The surface that the binder covers on the bacterial protein TrpR YerC/YecD is largely helical. It runs from a hydrophobic patch of tyrosine and leucine, across a stretch of small side chains, to a group of positively charged arginines. The binder is a minibinder of 81 residues that meets this surface with its first two helices and the loop between them.

Target sequence: MNKKIKTDAVDHLFEAVLRLENKEECYSFFEDLCTVNELLSLSQRFEVAAMLRDHKTYLDIAEKTGASTATISRVNRSLNYGNDGYELVFSRLNKEA

Starting binder sequence: SGKKYSREEIKAMIRKNMADMLEEFKGEGSLNVLVETANILVSYLMQLAGESAGYLQELVVEVLREMGQDDIAEAFKEANQ

Computed backbone of the complex, before any changes:
Amino acid sequence: MNKKIKTDAVDHLFEAVLRLENKEECYSFFEDLCTVNELLSLSQRFEVAAMLRDHKTYLDIAEKTGASTATISRVNRSLNYGNDGYELVFSRLNKEA
Amino acid sequence: SGKKYSREEIKAMIRKNMADMLEEFKGEGSLNVLVETANILVSYLMQLAGESAGYLQELVVEVLREMGQDDIAEAFKEANQ
């Protein structure tokens, strides 16, 4: 657990995120909140995580997503040693599909 | 892939990737994280260039030393003995 980000302001942001009801509202909020590069970087990390979970090769991941090996390494560590946040979300996406 | 790469082309790819790694993890990267990233690069290059792990590992050590990153090079070498 990272104590640097457990603040009232971060909690407030997450409370706002939990009020989003569909993809259109997500686009509206995150486009206002993020720069284009910030949002694309987040989406790239998420796609890397999905491909790692699906056992794709590092070559396939780099070619598909454009991610550097450093980005792949950072995401791989989060999958293996993080807070299980990727797995939580992926399990829910599969059930709702 | 199947594309052939010269030794110097592989070293250039290693140099670029190690420089990107150092910039990405600047101020927060432990030696273990940097070694892990280098191991990911070896796996990627094995698939891209079709070279053996041992050959690529030796090139990574060589390039890291050329970049003045002796502590990372030695940690990477030890991890892959």

None of these binders has been made or assayed, so every structure and every effect on binding is a prediction. Each variant carries one substitution and is compared with the working design, meaning the best design so far, which at first is the starting sequence.

What happens with Y44F, in the binder's second helix? The variant is predicted to bind much more weakly. Y44 lies against the target's Y58, L59 and A62, whereas with F44 the binder cannot be placed on the target with confidence. Phenylalanine keeps the ring and lacks only the hydroxyl, which suggests that this group matters, although no modelled hydrogen bond accounts for it. Y44 stays.

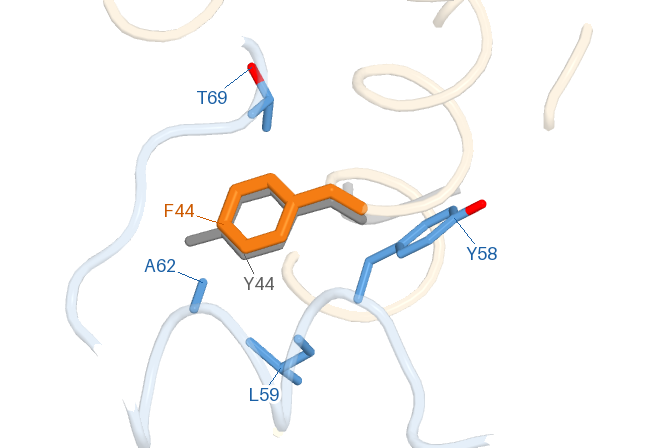
Y44F beside the target's Y58, L59, A62 and T69, with the old side chain in gray, the new one in orange and target residues in blue. Here and below, any dashes link polar atoms that lie close in one sampled model; only those that persist from model to model count as bonds in the text.

How does I40V fare, one turn earlier in the same helix? It is computed to be strongly unfavorable, and I40 is kept. The isoleucine sits in the middle of the interface, touching the target's Y58, T69 and S73, and the valine variant has no reliable bound arrangement. Valine is similarly branched but one carbon smaller, so it may be unable to span these residues.

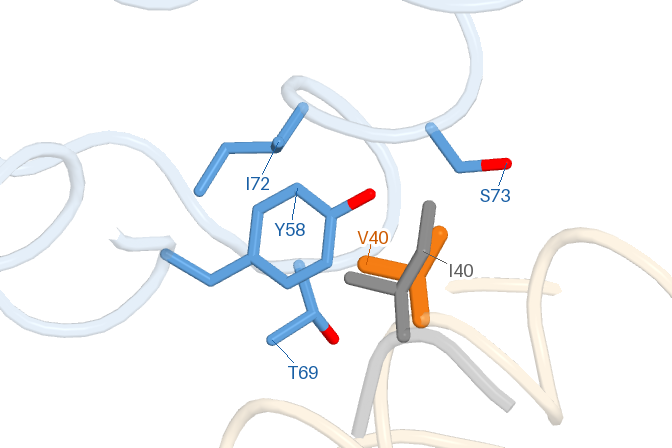
I40V with the target's Y58, T69, I72 and S73.

What is the effect of V33Q, near the start of the second helix? This substitution is predicted to destabilize the complex severely. V33 rests against the target's R77, while the contacts of Q33 are uncertain because the binder's placement is. Arginine has a hydrocarbon stem beneath its charged tip, and a compact nonpolar neighbor probably suits that stem better than a flexible, polar glutamine does. The working design is unchanged.

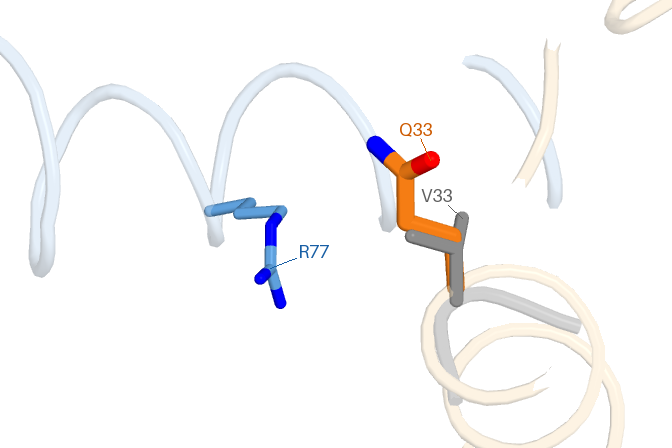
V33Q next to the target's R77.

What follows from F25V, at the end of the first helix? Much weaker binding is predicted, and the substitution is dropped. F25 leans on the target's R74, and with valine no convincing complex emerges. An aromatic ring offers an arginine a broad, flat face, which a short branched side chain presumably cannot supply.

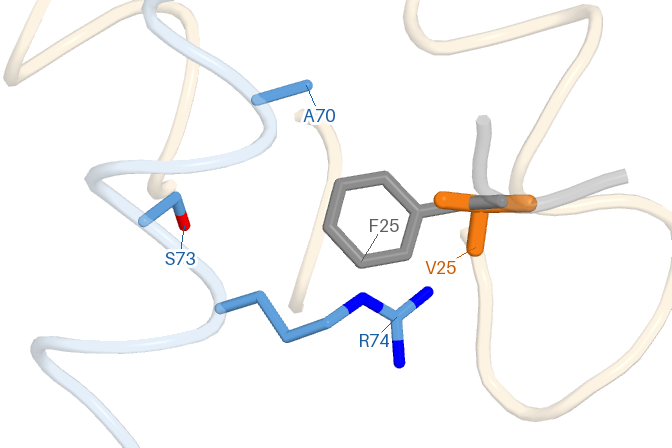
F25V, laid onto the earlier design's pose, with the target's A70, S73 and R74.

How does the design respond to Y44W in the second helix? The change is predicted to be highly deleterious. Tyrosine's packing with the target's Y58, L59 and A62 gives way to a model in which the binder's position is unsettled. Tryptophan may be too bulky here, and taken with Y44F, the result implies that being aromatic is not enough. Y44 remains.

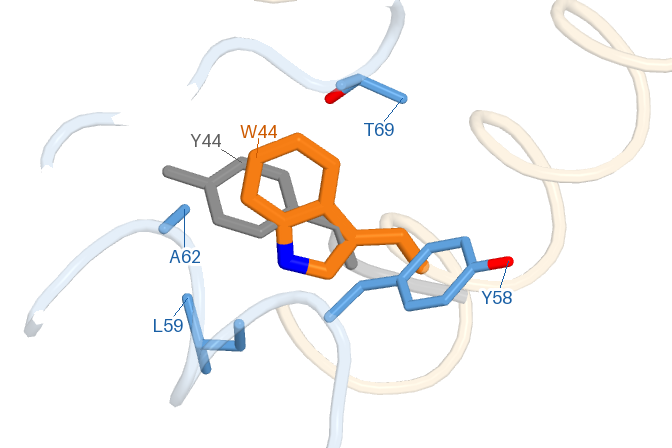
Y44W with the target's Y58, L59, A62 and T69.

What does F25D do in the first helix? It is computed to be very unfavorable, so F25 is retained. Aspartate could in principle pair with the target's R74, which the phenylalanine touches, but the variant yields no dependable model of such a pair. As with valine, loss of the ring is a plausible cause, and a complementary charge does not appear to compensate.

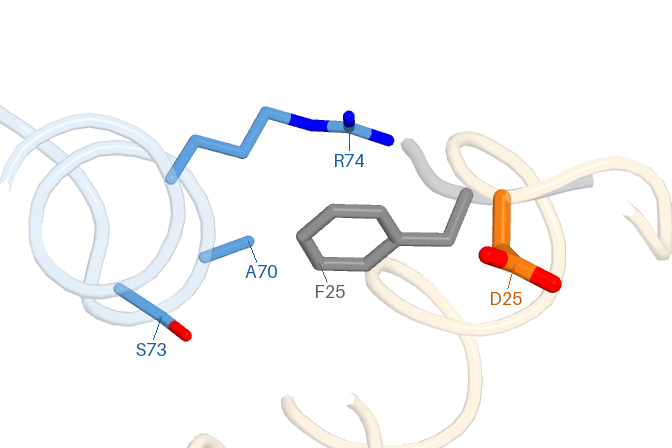
F25D near the target's A70, S73 and R74.

And F25M, at the same position? This variant is predicted to bind far more weakly and is set aside. Methionine is long and hydrophobic, yet the binder no longer docks in a well-defined way, leaving no clear replacement for the ring's contact with the target's R74. The position seems to need phenylalanine's particular shape as well as its nonpolar character.

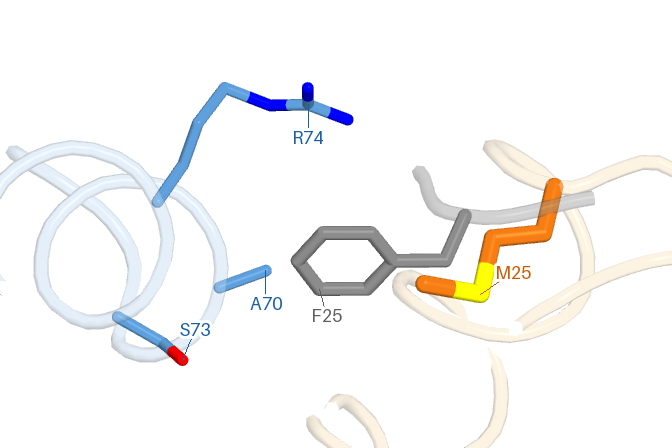
F25M, superimposed on the earlier design's pose, with the target's A70, S73 and R74.

What comes of L41I, in the second helix? It is predicted to be deleterious, though less so than the preceding substitutions. L41 only grazes the target's T69, and that slight contact does not explain why the variant's placement becomes doubtful. Isoleucine branches closer to the backbone, which might disturb the binder's own packing. L41 is kept.

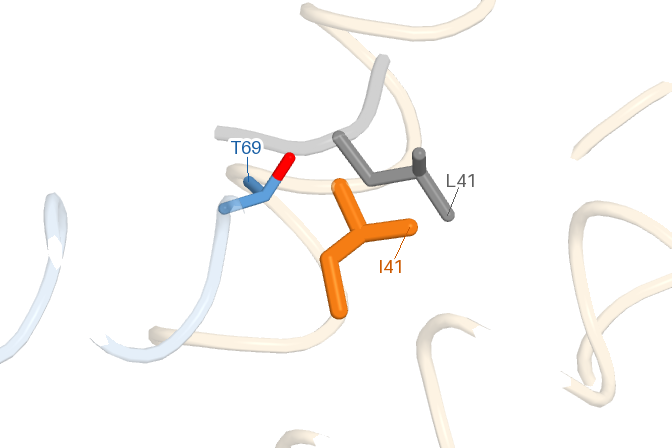
L41I beside the target's T69.

How does L41F compare with the working design? It is predicted to destabilize the complex greatly, so leucine stays. The glancing contact with the target's T69 is again little to lose, and no trustworthy contacts can be assigned to F41. Since both an isomer of leucine and a larger ring fare worse, the shape of this side chain may help to position the helix.

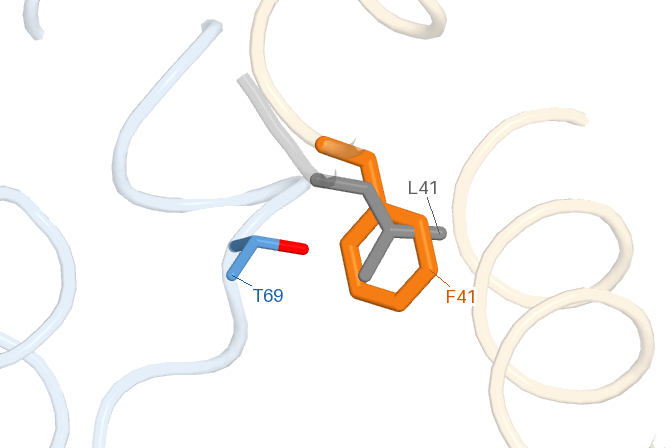
L41F with the target's T69.

What is the outcome of T37W, also in the second helix? The substitution is computed to be strongly unfavorable and is not adopted. T37 fits against the target's A70 and S73 and forms a hydrogen bond with that serine, while the tryptophan variant finds no definite seat. Small target residues let a helix approach closely, probably leaving no room for so large a side chain.

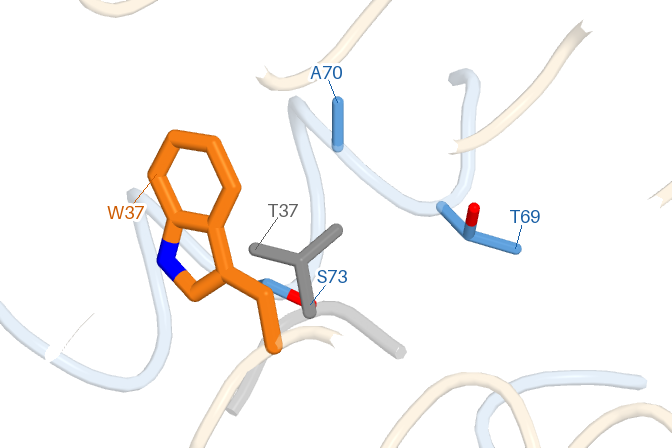
T37W facing the target's T69, A70 and S73.

Where does Y44N, further along that helix, leave the design? It is predicted to bind much more weakly, with no secure bound geometry. Asparagine is polar, like the tip of tyrosine, but probably too short to cover the target's Y58, L59 and A62. The three replacements together suggest that tyrosine's size, ring and hydroxyl work in combination, and the working design keeps it.

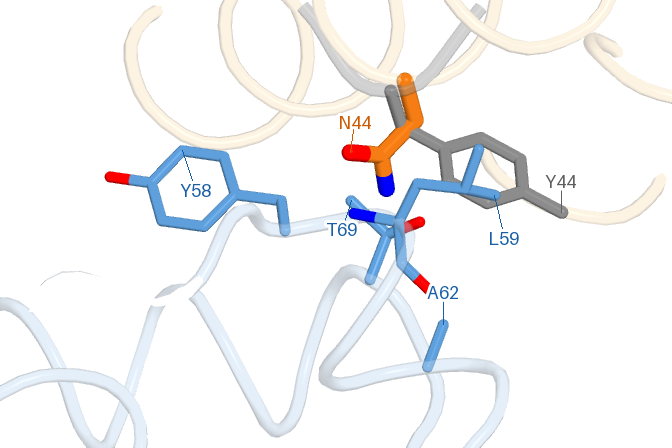
Y44N with the target's Y58, L59, A62 and T69.

What about F25Y, in the first helix? A large destabilization of the complex is predicted. Tyrosine preserves the ring that meets the target's R74, yet how this variant would sit on the target is unclear. The added hydroxyl may crowd its neighbors or be buried without a partner. F25 stays, having outperformed smaller, charged, flexible and hydroxylated alternatives.

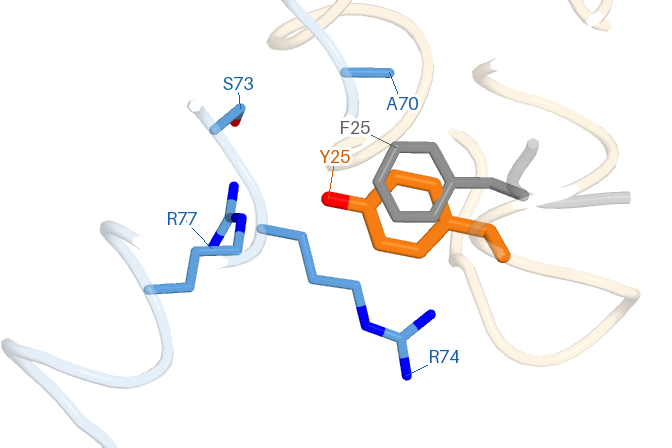
F25Y among the target's A70, S73, R74 and R77.

How does E36V, in the second helix, affect the complex? It is predicted to be severely deleterious. E36 both lies along the target's R77 and forms a salt bridge with it, and the variant gives no credible docked structure. Valine cannot pair with a charge, so the lost salt bridge is the likeliest explanation, perhaps compounded by valine's lower preference for helices. E36 is retained.

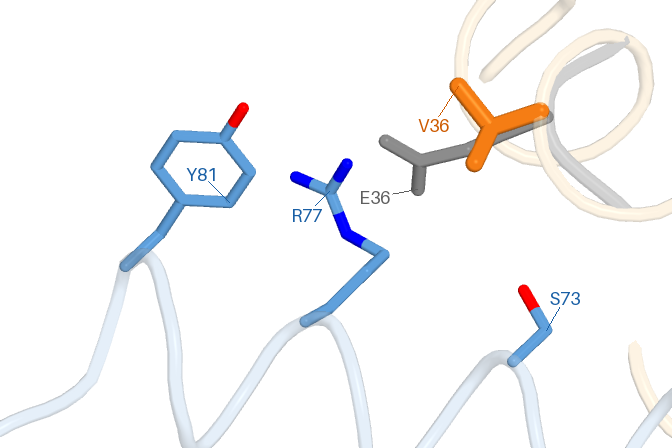
E36V, laid onto the earlier design's pose, with the target's S73, R77 and Y81.

What results from K26A, in the loop after the first helix? The substitution is computed to be unfavorable, and K26 stays. The lysine has no consistent partner on the target, yet with alanine the binder's position becomes uncertain. The contacts do not explain this result, although an effect on the loop itself is possible.

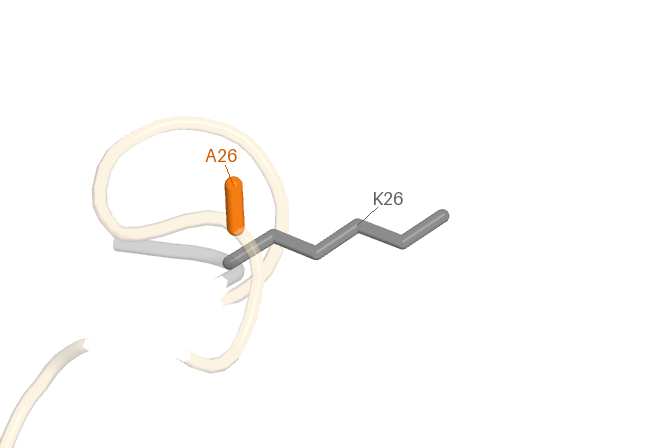
K26A, with no target residue close enough to be drawn.

What happens with V33I, near the start of the second helix? The variant is predicted to bind more tightly and becomes the working design. I33 rests against the target's R77 just as V33 does. Isoleucine keeps the branched, nonpolar character that glutamine lacks, and its extra carbon probably covers more of the arginine's stem.

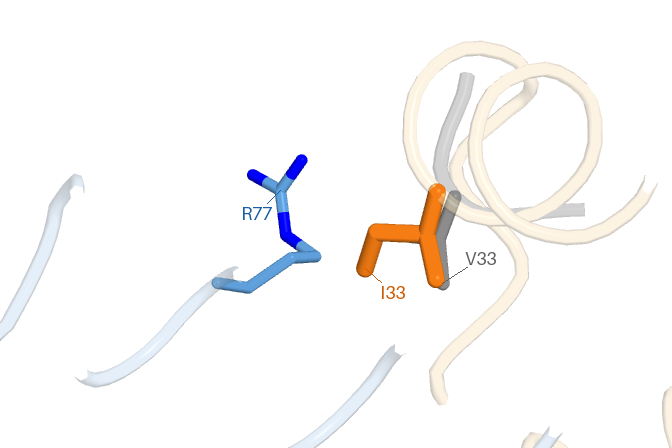
V33I next to the target's R77.

With I33 in place, what does S43T do in the second helix? It is predicted to be beneficial and is carried forward. Both serine and threonine touch the target's Y58, but threonine adds a methyl group that may fit more snugly against it. Elsewhere, the binder's Q47 gains a hydrogen bond to the backbone of the target's Y58, and the binder's I40 loses its packing with the target's T69. Some of the benefit may therefore come from a small shift of the helix.

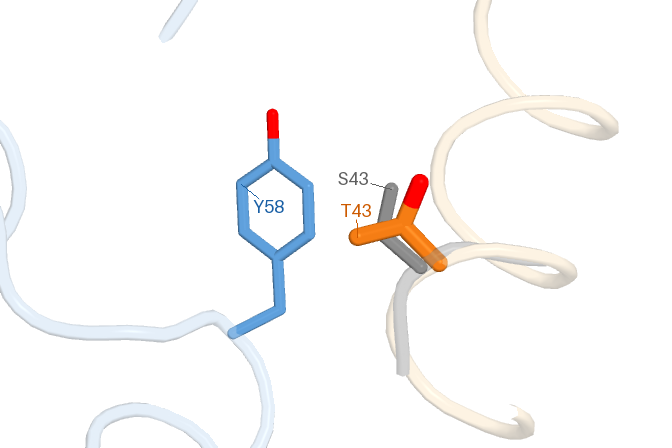
S43T beside the target's Y58.

How does M21F, in the first helix, fare in the design carrying I33 and T43? It is computed to be highly unfavorable and is discarded. Methionine and phenylalanine each make only marginal contact with the target's A70, so the contacts offer no explanation. One possibility is that a rigid ring fits poorly in a space to which methionine can adapt.

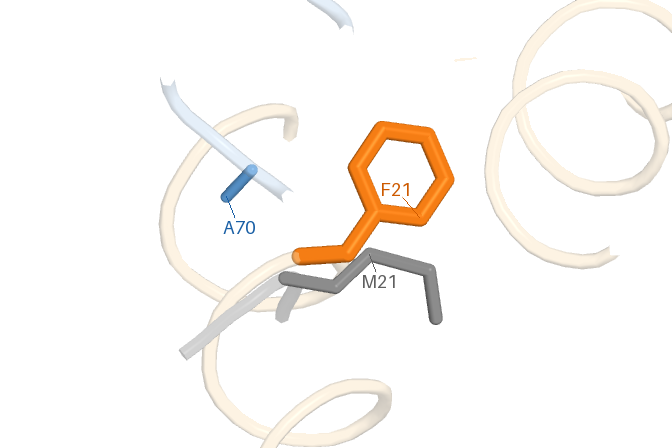
M21F near the target's A70.

And M21I, at the same position? This substitution is predicted to stabilize the complex, and it joins the working design. Where methionine merely brushes the target's A70, isoleucine packs against it, and the binder's F25 gains a contact with the target's S73. A compact, branched side chain seems to fill this space better than either a long chain or a ring.

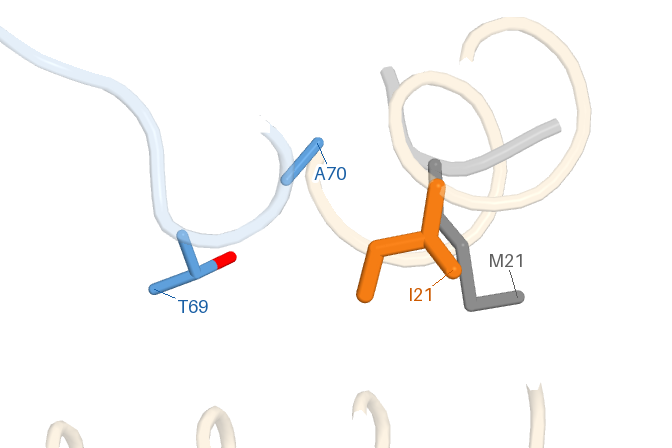
M21I with the target's T69 and A70.

What is the effect of T37A, in the second helix? It is computed to be favorable and is kept. In the working design, T37 touches the target's S73 and forms a hydrogen bond with it, whereas A37 scarcely reaches that serine. Meanwhile the binder's I40 gains packing with the target's N76, and the binder's Y44 loses it with the target's A62. Together with T37W, this suggests that a small side chain lets the helix settle more comfortably. The hydrogen bond may be worth little, since polar groups must give up water to form one.

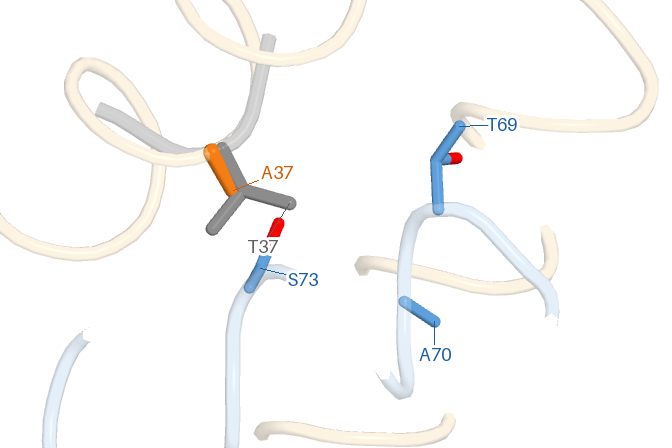
T37A facing the target's T69, A70 and S73.

The best design overall combines M21I, V33I, T37A and S43T. It is predicted to bind far more tightly than the starting design, and its interface is modelled with confidence.

Final binder sequence: SGKKYSREEIKAMIRKNMADILEEFKGEGSLNILVEAANILVTYLMQLAGESAGYLQELVVEVLREMGQDDIAEAFKEANQ

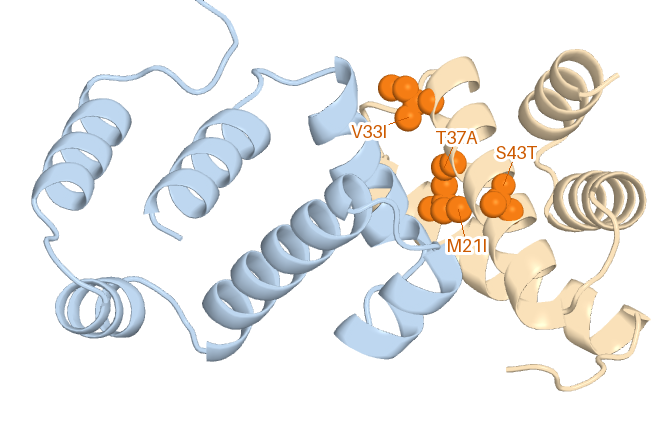
The whole final complex, with the target in pale blue, the binder in pale orange and the side chains that differ from the start as orange spheres.

At the arginine end of this target, the predictions favor a binder that combines nonpolar packing with negative charge. The binder's F25 lies against the target's S73, R74 and R77, and its I33 also covers R77. Around them, the binder's E24 and E28 form salt bridges with the target's R74, and its E36 forms one with R77. Of these glutamates, only E36 is probed by a substitution.

Over the small residues in the middle, the predictions favor closely matched sizes: isoleucine at binder position 21 against the target's A70, alanine at 37, and isoleucine at 40 reaching the target's Y58, S73 and N76. At the hydrophobic end, they favor threonine at binder position 43 against the target's Y58, and tyrosine at 44 across the target's Y58, L59 and T69. The binder's N17, Q47 and L48, none of them varied, complete the modelled interface, respectively through a hydrogen bond to the target's T69, hydrogen bonds to the backbone of its Y58 and L59, and packing with its L59.

On the binder, the predictions disfavor large rings at 21, 37 and 41, glutamine at 33, and valine in place of E36 or I40. They also warn against replacing F25 or Y44 even with close relatives, and against assuming that L41 and K26 are free to change because they have little contact with the target.